Side-chain changes in an antibody Fv against a bacterial ferredoxin

The target is a bacterial ferredoxin: MATHFVTLITPEGETRLECSEDLSILDTASAHGLALPAVCRGGACSACVAKQVAGEAPDQSEQSYLSDEEVEAGYVLLCVAYARGECSFETHKTAEYLEQLAAKEV

The starting Fv, numbered sequentially along each chain, is: VH: EVQLQQSGAELVKPGASVKLSCTSSGFSLLPYTLQWVKQRPEEGLEWIGRIPPHIGEAKYDPKFQGKATITVDTSSNTAYLQLNSLTSEDTALYYCTRLDDTEYELYEYWGQGTLVTVSA VL: DIQMTQSPASLSASVGETVTITCRASGNISGSLSWFQQKQGKSPQLLVYSANTLADGVPSRFSGSGSGTQYSLKINSLQPEDFGTYYCQHLNSKPTTFGGGTKLEIK

Backbone model:
Amino acid sequence: MATHFVTLITPEGETRLECSEDLSILDTASAHGLALPAVCRGGACSACVAKQVAGEAPDQSEQSYLSDEEVEAGYVLLCVAYARGECSFETHKTAEYLEQLAAKEV
Amino acid sequence: EVQLQQSGAELVKPGASVKLSCTSSGFSLLPYTLQWVKQRPEEGLEWIGRIPPHIGEAKYDPKFQGKATITVDTSSNTAYLQLNSLTSEDTALYYCTRLDDTEYELYEYWGQGTLVTVSA
Amino acid sequence: DIQMTQSPASLSASVGETVTITCRASGNISGSLSWFQQKQGKSPQLLVYSANTLADGVPSRFSGSGSGTQYSLKINSLQPEDFGTYYCQHLNSKPTTFGGGTKLEIK
Repeated sequence: MATHFVTLITPEGETRLECSEDLSILDTASAHGLALPAVCRGGACSACVAKQVAGEAPDQSEQSYLSDEEVEAGYVLLCVAYARGECSFETHKTAEYLEQLAAKEV
Repeated sequence: EVQLQQSGAELVKPGASVKLSCTSSGFSLLPYTLQWVKQRPEEGLEWIGRIPPHIGEAKYDPKFQGKATITVDTSSNTAYLQLNSLTSEDTALYYCTRLDDTEYELYEYWGQGTLVTVSA
Repeated sequence: DIQMTQSPASLSASVGETVTITCRASGNISGSLSWFQQKQGKSPQLLVYSANTLADGVPSRFSGSGSGTQYSLKINSLQPEDFGTYYCQHLNSKPTTFGGGTKLEIK
């Protein structure tokens, strides 16, 4: 299976992983001992949200929580995100995501 | 304390439509995904669909496409399930549920259920 | 669509026994599995999410395990209040489906 380098920028540091197209970015991180936030693991909540900062957009077609506008802005649910090219994400973005959502209501 | 209060029991005739409601109290519906689940008497649970209220666009089990319509009114903290072209197969208890992922914990709240009885 | 096969469909056990209920998914669900308990006349209640994480307030005699396509709920030292029906549900993809249920009866 094809693999891609994925860079994860966490509050604790930066990690570069080789991710199979068959395995979610969250599962790949777990397999390498990198604990990332997740609750539902099905793309129905914001616990695993990250912000893409570089590279190819992942396939997250199973997510059902982010708007099209938010996906275009680079938000990604890592639990249902599959790499399709080299890419980089800032993880642990639930607070940022919820703040931007609250601001839209104003 | 989050509570989901569902509308009262419905007795309806075949071919009619019904609209059930589910109102959240204690917390806003935003930004928590809300789901509807069907349970026929003496039977298991069937997922109907979900709606993230901040988007307002529902996703459905294919078996319920055309049968069910899920909507939300965030100003009233209320979600709705409309069931069309009712038959005896639609006689069931209908639950709304809500996924709250506060502080890395999952809280899943369930309404008390609404009984829909389809009778000629 | 991912189908959930839950077994057994019914189970009788005595207070103090340990029981195990299993769910098999037709495809990989990556640990996106919840367990519910439904007592007669009541709404379902979440017991376990993410395959092995206990929901708030659930007694430690409950535990979930599994990965990939095979998942289990274990109840140690069965209590009278554990009588009821148990369901698994995956949330990995749409539609999210439930297992067929396991009716647990206390001998």

All structures and outcomes here are computed predictions, and none has been tested by experiment.

With light-chain S50A, the first mutant is predicted to bind about as avidly as the starting design. Ser50, in CDR-L2, hydrogen-bonds to the backbone of target Val39. Alanine has no hydroxyl and only grazes target Val39 and Arg41, so the bond appears dispensable. The starting design remains the current lead.

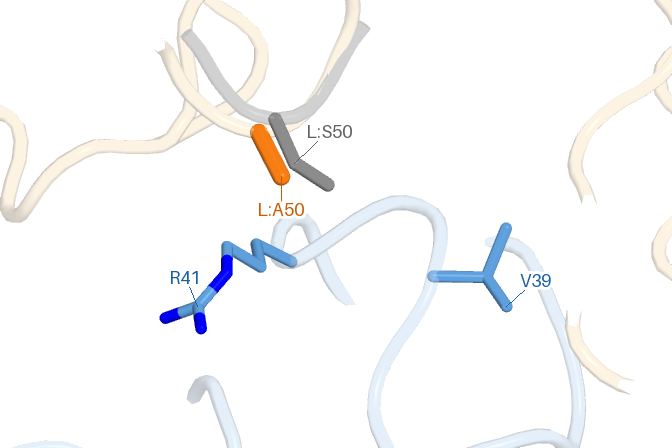
Light-chain S50A beside target Val39 and Arg41, with the old side chain gray, the new one orange and the target blue. Each close-up shows one of several predicted models, with close polar atoms joined by dashes; the discussion ignores those that don't recur across predictions.

The next mutant combines heavy-chain P31A+Y104E+E108D with light-chain K94R. The predicted verdict is a large loss. In the lead, heavy-chain Pro31 (CDR-H1) and Tyr104 (CDR-H3) rest against target Leu101 and Pro37, respectively, while heavy-chain Glu108 has no stable contact. Light-chain Lys94 (CDR-L3) forms a salt bridge with target Glu62. The mutant cannot be placed reliably on the target, leaving the cause unresolved.

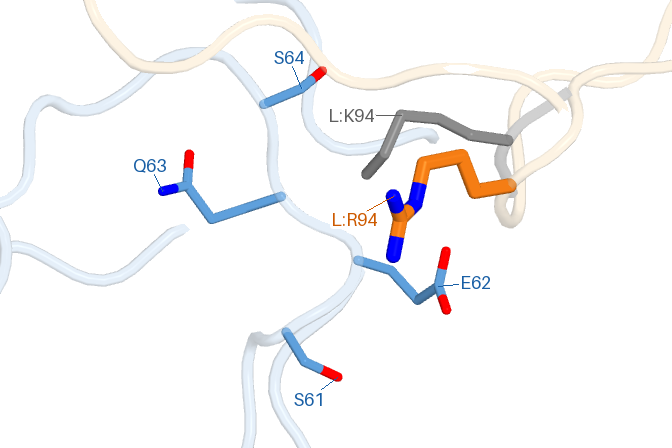
Light-chain K94R near target Glu62 and Ser64.

In this binder, heavy-chain P31Y with light-chain S50R+K94I is predicted to reduce binding sharply. Again no dependable complex emerges. Isoleucine cannot keep the salt bridge to target Glu62, and arginine brings positive charge near target Arg41, but neither effect is isolated.

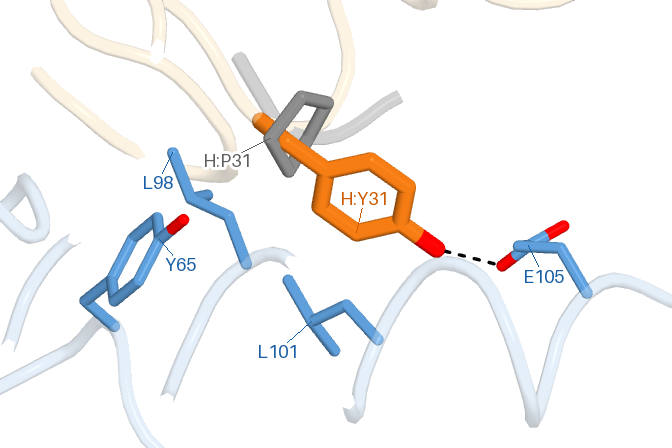
Heavy-chain P31Y near target Tyr65 and Leu101.

Judged against the current lead, heavy-chain P31S+H54F+Y104N with light-chain S50T confers greatly diminished predicted binding. Heavy-chain His54, in CDR-H2, lies against target Tyr65 and Leu101 and hydrogen-bonds to target Tyr97 and the Tyr65 backbone. Phenylalanine keeps a ring but lacks the polar atoms. That may contribute, although the mutant's placement is too uncertain to tell.

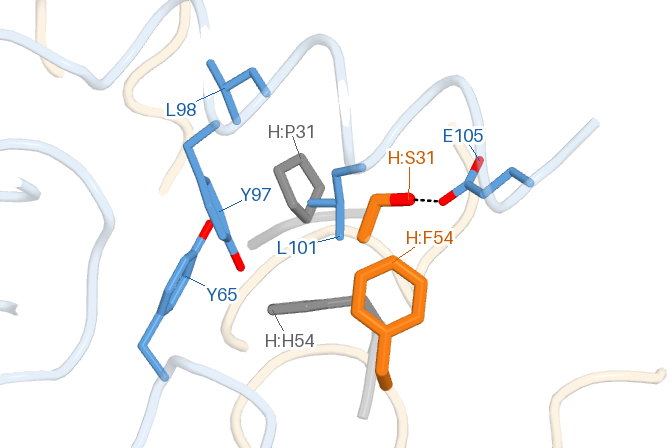
Heavy-chain H54F+P31S near target Tyr65, Tyr97 and Leu101.

With light-chain G31V, the binder is expected to bind more avidly. Glycine at this CDR-L1 position scarcely reaches target Arg41, whereas valine packs against it. Light-chain Ser50 also gains a hydrogen bond to that arginine, though light-chain Ser32 loses one to the target Cys40 backbone. Arginine has a hydrocarbon stem beneath its charged tip, which plausibly suits a small nonpolar neighbor. This mutant becomes the lead.

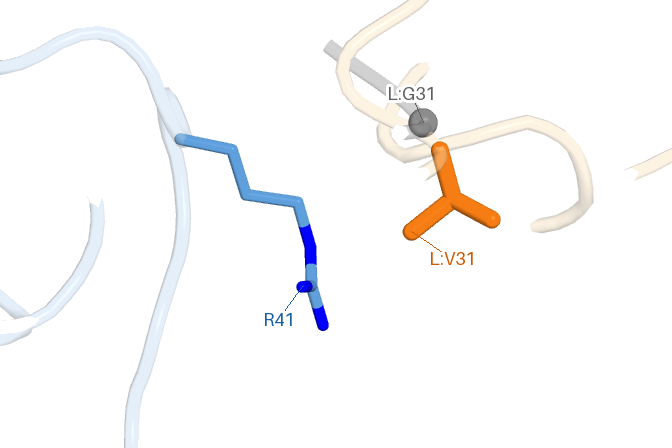
Light-chain G31V beside target Arg41.

For heavy-chain P31L, the computed verdict is a loss. Leucine preserves the backbone hydrogen bond to target Tyr65 and adds packing on target Leu101, so the contacts do not explain the result. Proline restricts backbone motion, and giving up that restraint may cost more than the packing returns.

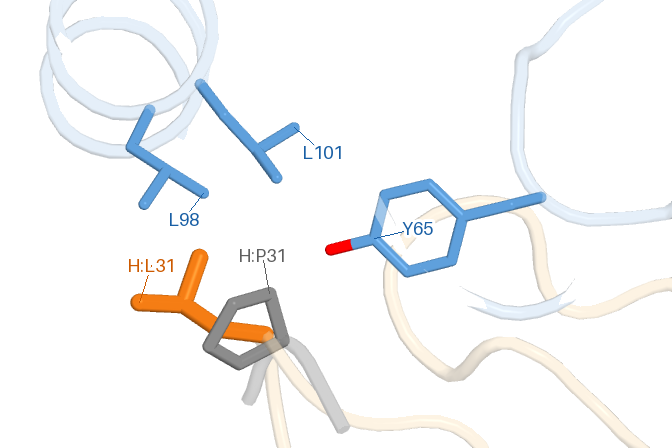
Heavy-chain P31L near target Tyr65, Leu98 and Leu101.

Heavy-chain P31L+H54Y with light-chain V31Y reduces modelled binding severely. Heavy-chain Tyr54 engages target Leu101, Lys104 and Glu105, abandoning the histidine's partners Tyr65 and Tyr97. Heavy-chain Leu31 packs on target Leu101 but lacks the bond to Tyr65, and light-chain Tyr31 makes only glancing contact with target Arg41. The new contacts apparently fail to replace the old ones.

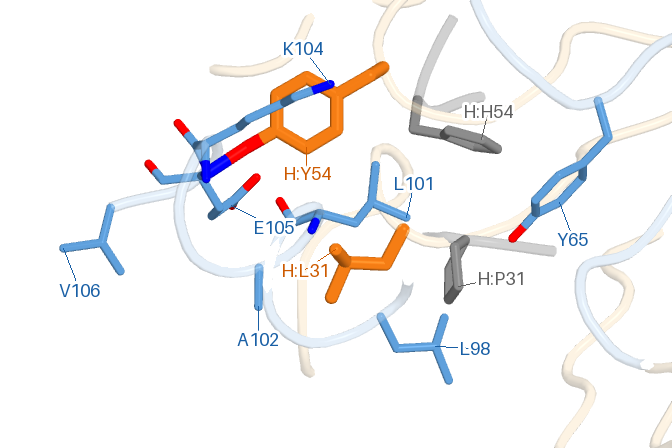
Heavy-chain H54Y+P31L near target Tyr65, Leu101, Lys104 and Glu105.

Relative to the lead, heavy-chain H54L+D101L with light-chain K94R gives much weaker predicted binding. The leucines remove polar groups from CDR-H2 and from CDR-H3, where Asp101 sits against target Val39 and Cys45. Arginine keeps the charge that faces target Glu62 but alters its geometry. With no trustworthy structure, these effects cannot be separated.

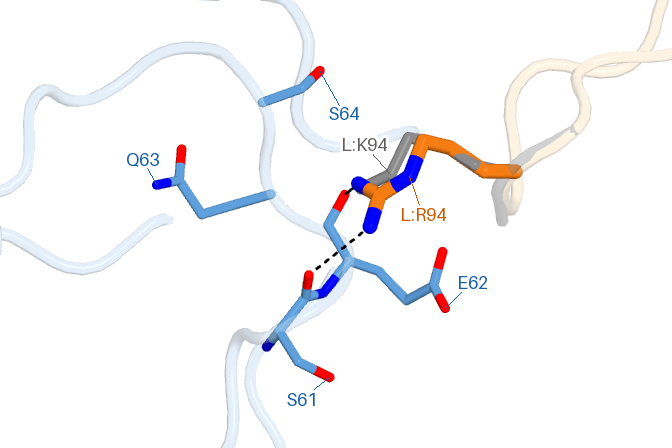
Light-chain K94R near target Ser61 and Glu62.

With heavy-chain D100N, the binder is predicted to bind less avidly. Asp100, in CDR-H3, has no persistent target contact, and the neutral asparagine only brushes target Val39. Some contacts appear elsewhere, but heavy-chain Asp101 leaves target Val39 and heavy-chain Tyr104 leaves target Pro37 and Ala47. Position 100 probably acts indirectly, through the shape of its loop.

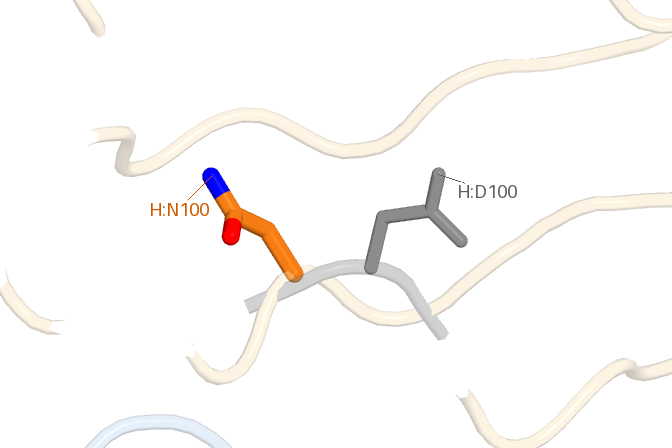
Heavy-chain D100N, with no target residue close enough to be drawn.

The predicted verdict on heavy-chain D101G is a heavy loss. Glycine makes backbone hydrogen bonds to target Ser46 and Ala47, but gives up the aspartate's packing on target Val39 and Cys45. Heavy-chain Leu106 also loses target Val39. Backbone bonding alone seems insufficient here, perhaps because glycine leaves space unfilled and loosens the loop.

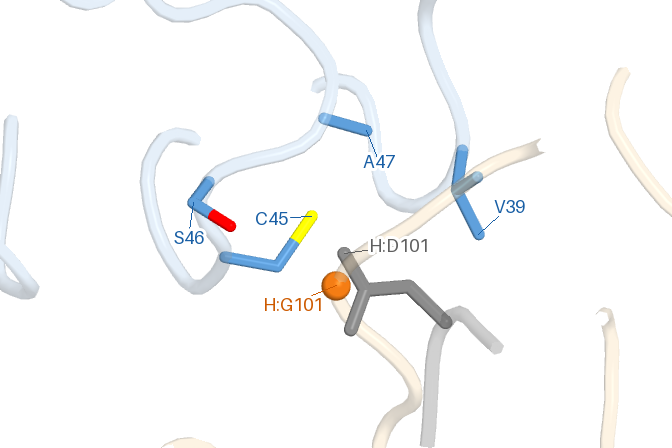
Heavy-chain D101G near target Val39, Cys45, Ser46 and Ala47.

In this binder, heavy-chain P52L lowers predicted binding. Both side chains at this CDR-H2 position pack on target Tyr65. Despite some gains elsewhere, heavy-chain Thr33 loses its hydrogen bond to the target Ala44 backbone, and heavy-chain Arg50 loses its packing on that alanine. The larger leucine may disturb how its neighbors sit.

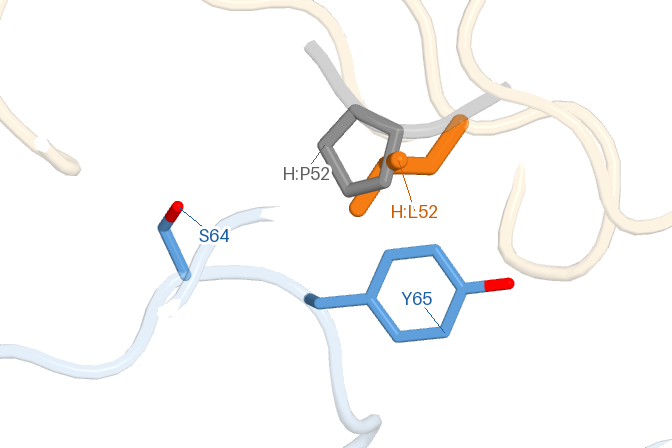
Heavy-chain P52L beside target Ser64 and Tyr65.

Judged against the current lead, heavy-chain L30Y+P31L+D100N+D101N confers improved predicted binding, and all four changes are carried forward. The binder shifts on the target. In CDR-H1, Tyr30 packs on target Leu101 and Glu105, where leucine only skimmed Glu105, and Leu31 covers target Leu101 and Ala102 while keeping the bond to Tyr65. In CDR-H3, Asn100 lightly touches the target, while Asn101 bonds through its backbone to target Ser46 and Ala47 and, unlike the earlier glycine, packs on target Leu98.

Heavy-chain Leu99 gains contact with target Cys40, while heavy-chain His54 loses its bond to target Tyr97. Broader coverage of the nonpolar helix face bearing target Leu98, Leu101 and Ala102 is a reasonable explanation, but no single change can take the credit. P31L and D100N each fared worse alone, which shows how a poor single change can belong to a favorable combination.

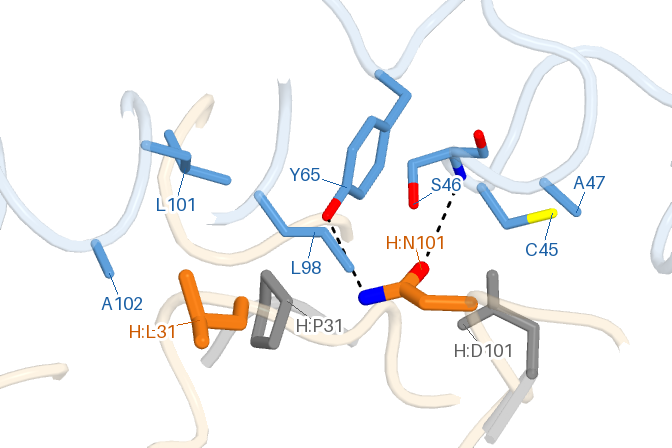
Heavy-chain D101N+P31L near target Ser46, Ala47, Tyr65, Leu98, Leu101 and Ala102.

With heavy-chain Y30I+N101D and light-chain N92Y, the binder is expected to bind far less avidly. The changes remove the ring on target Leu101, restore a charge beside target Leu98, and add bulk where light-chain Asn92, in CDR-L3, just reaches target Cys40 and Arg41. No reliable arrangement is found to show which matters.

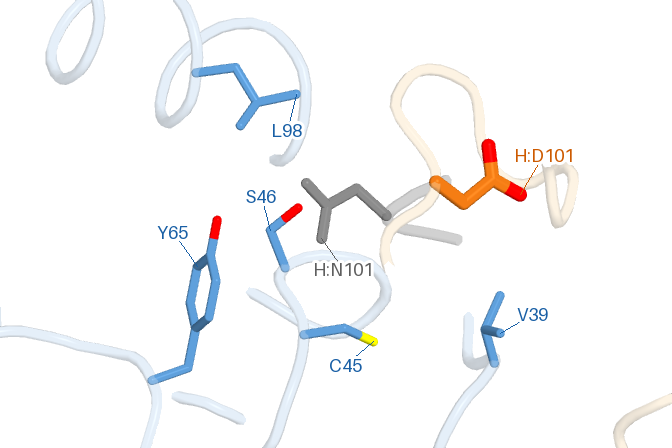
Heavy-chain N101D near target Cys45, Ser46 and Leu98.

For heavy-chain S28T+L31V+L99K+N101K, the computed verdict is a large loss. In the lead, heavy-chain Ser28 hydrogen-bonds to target Glu105, and heavy-chain Leu99 nestles against target Cys40, Ala44 and Cys45. Lysines facing these uncharged residues and target Leu98 could be costly to shield from water, though the mutant yields no credible complex to inspect.

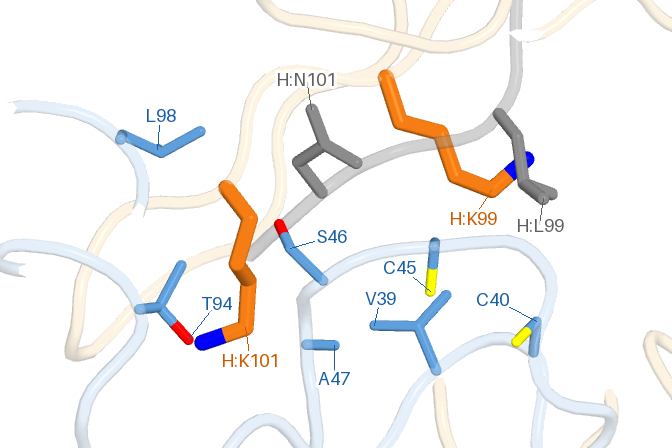
Heavy-chain N101K+L99K near target Cys40, Cys45, Ser46 and Leu98.

Heavy-chain Y32F+P52L+L99D is predicted to reduce binding greatly. Heavy-chain position 32 makes no lasting contact with either ring, and Leu52 still meets target Tyr65. Asp99, however, forfeits the leucine's packing, while heavy-chain Thr33 lets go of target Ala44 and heavy-chain Leu31 loses its bond to target Tyr65. Charge at position 99 is a likely liability, but P52L is already unfavorable alone in an earlier lead.

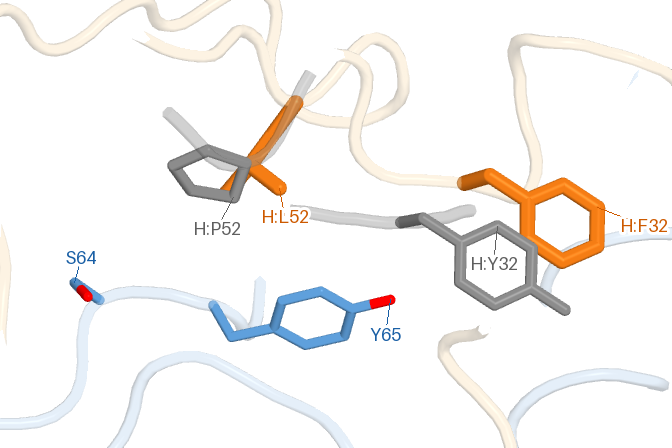
Heavy-chain P52L+Y32F near target Ser64 and Tyr65.

Compared with the lead, heavy-chain Y30L+P52N+N101D with light-chain K94R confers much diminished modelled binding. Heavy-chain Asn52 and light-chain Arg94 find hydrogen bonds to the backbones of target Tyr65 and Glu62, respectively. Yet heavy-chain Leu30 misses target Leu101, and heavy-chain Asp101 contacts target Cys45 and Ser46 but no longer Ala47 or Leu98. The added bonds seem not to compensate for retreat from the helix.

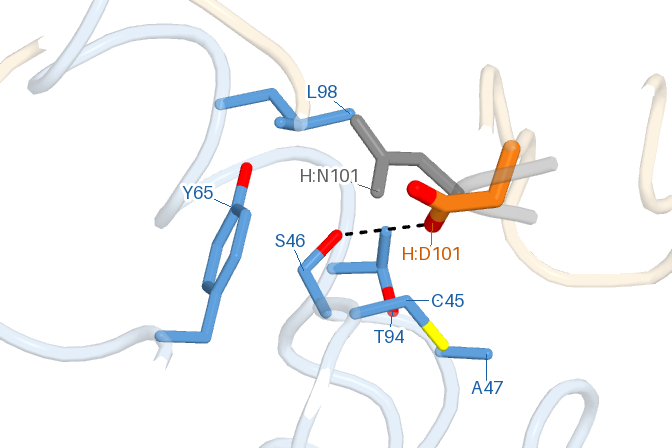
Heavy-chain N101D near target Cys45, Ser46, Ala47 and Leu98.

With light-chain S30Y, the binder is predicted to bind more avidly. Serine at this CDR-L1 position hardly meets target Asp27 and Arg41, whereas tyrosine packs on target Leu23 and Asp27. Heavy-chain Tyr30 also gains target Lys104, and heavy-chain Asn101 adds a hydrogen bond to target Ser46. The ring probably helps by extending the interface, and the mutant becomes the lead.

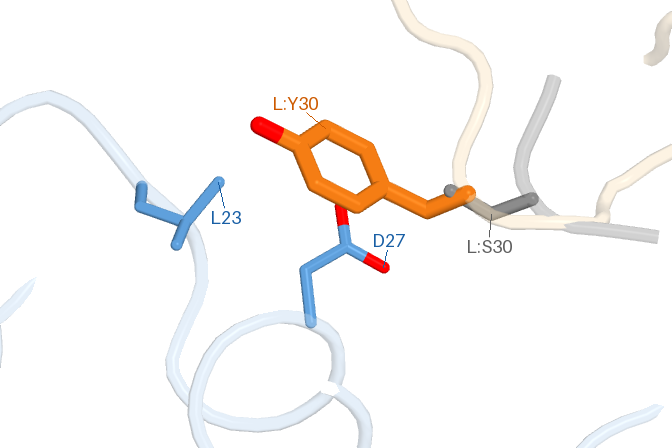
Light-chain S30Y beside target Leu23 and Asp27.

For light-chain Y30S+N92S+P95A, the predicted verdict is a gain, and the changes are kept. Restoring light-chain Ser30 surrenders the packing just acquired. In CDR-L3, Ser92 only grazes target Gly42, much as asparagine did, and neither proline nor alanine at position 95 holds a target contact. Light-chain Tyr49 gains target Val39, but several heavy-chain contacts lapse. The contacts do not account for the gain, which may reflect an adjustment of CDR-L3.

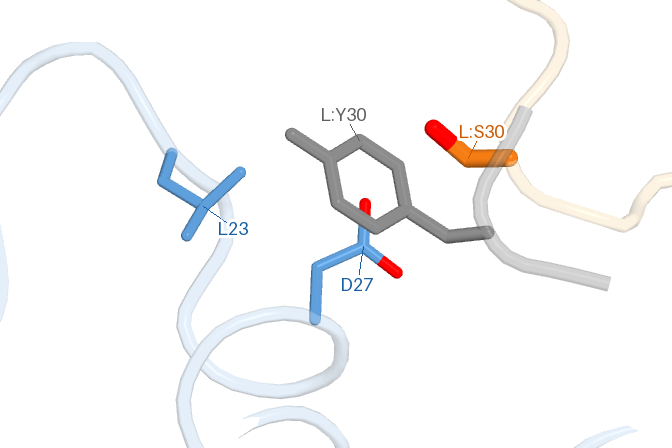
Light-chain Y30S near target Leu23 and Asp27.

This last mutant is the best overall, with a confidently modelled interface and far better predicted binding than the start. It carries heavy-chain L30Y+P31L+D100N+D101N and light-chain G31V+N92S+P95A.

Its sequence is: VH: EVQLQQSGAELVKPGASVKLSCTSSGFSLYLYTLQWVKQRPEEGLEWIGRIPPHIGEAKYDPKFQGKATITVDTSSNTAYLQLNSLTSEDTALYYCTRLNNTEYELYEYWGQGTLVTVSA VL: DIQMTQSPASLSASVGETVTITCRASGNISVSLSWFQQKQGKSPQLLVYSANTLADGVPSRFSGSGSGTQYSLKINSLQPEDFGTYYCQHLSSKATTFGGGTKLEIK

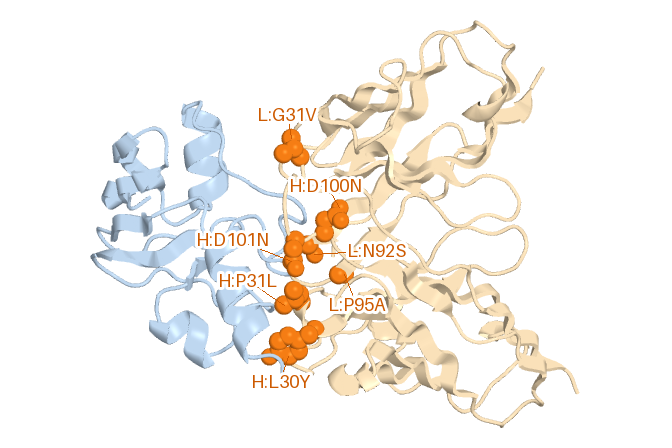
The final complex, with the target pale blue, the binder pale orange and side chains that differ from the start as orange spheres.

The predictions favor covering the target helix around Leu98, Leu101 and Ala102, with aromatic and aliphatic side chains at heavy-chain positions 30 and 31 and a neutral amide at 101 that also bonds to target Ser46. This support comes from the changes as a group. Heavy-chain His54 supplies both packing and hydrogen bonding at target Tyr65, while heavy-chain Thr33, Arg50 and nonpolar Leu99 hold target Ala44. On the light chain, a compact hydrophobic residue at 31 suits target Arg41, Tyr49 rests on target Val39, and positively charged Lys94 pairs with target Glu62. A light-chain tyrosine at 30 can help but is not required.

The predictions disfavor glycine at heavy-chain 101 and leucine in place of heavy-chain Pro52. Less certainly, because the evidence comes from combined changes, they argue against charge at heavy-chain 99 or 101 and against replacing heavy-chain His54 or light-chain Lys94. Extra hydrogen bonds do not appear to make up for lost packing.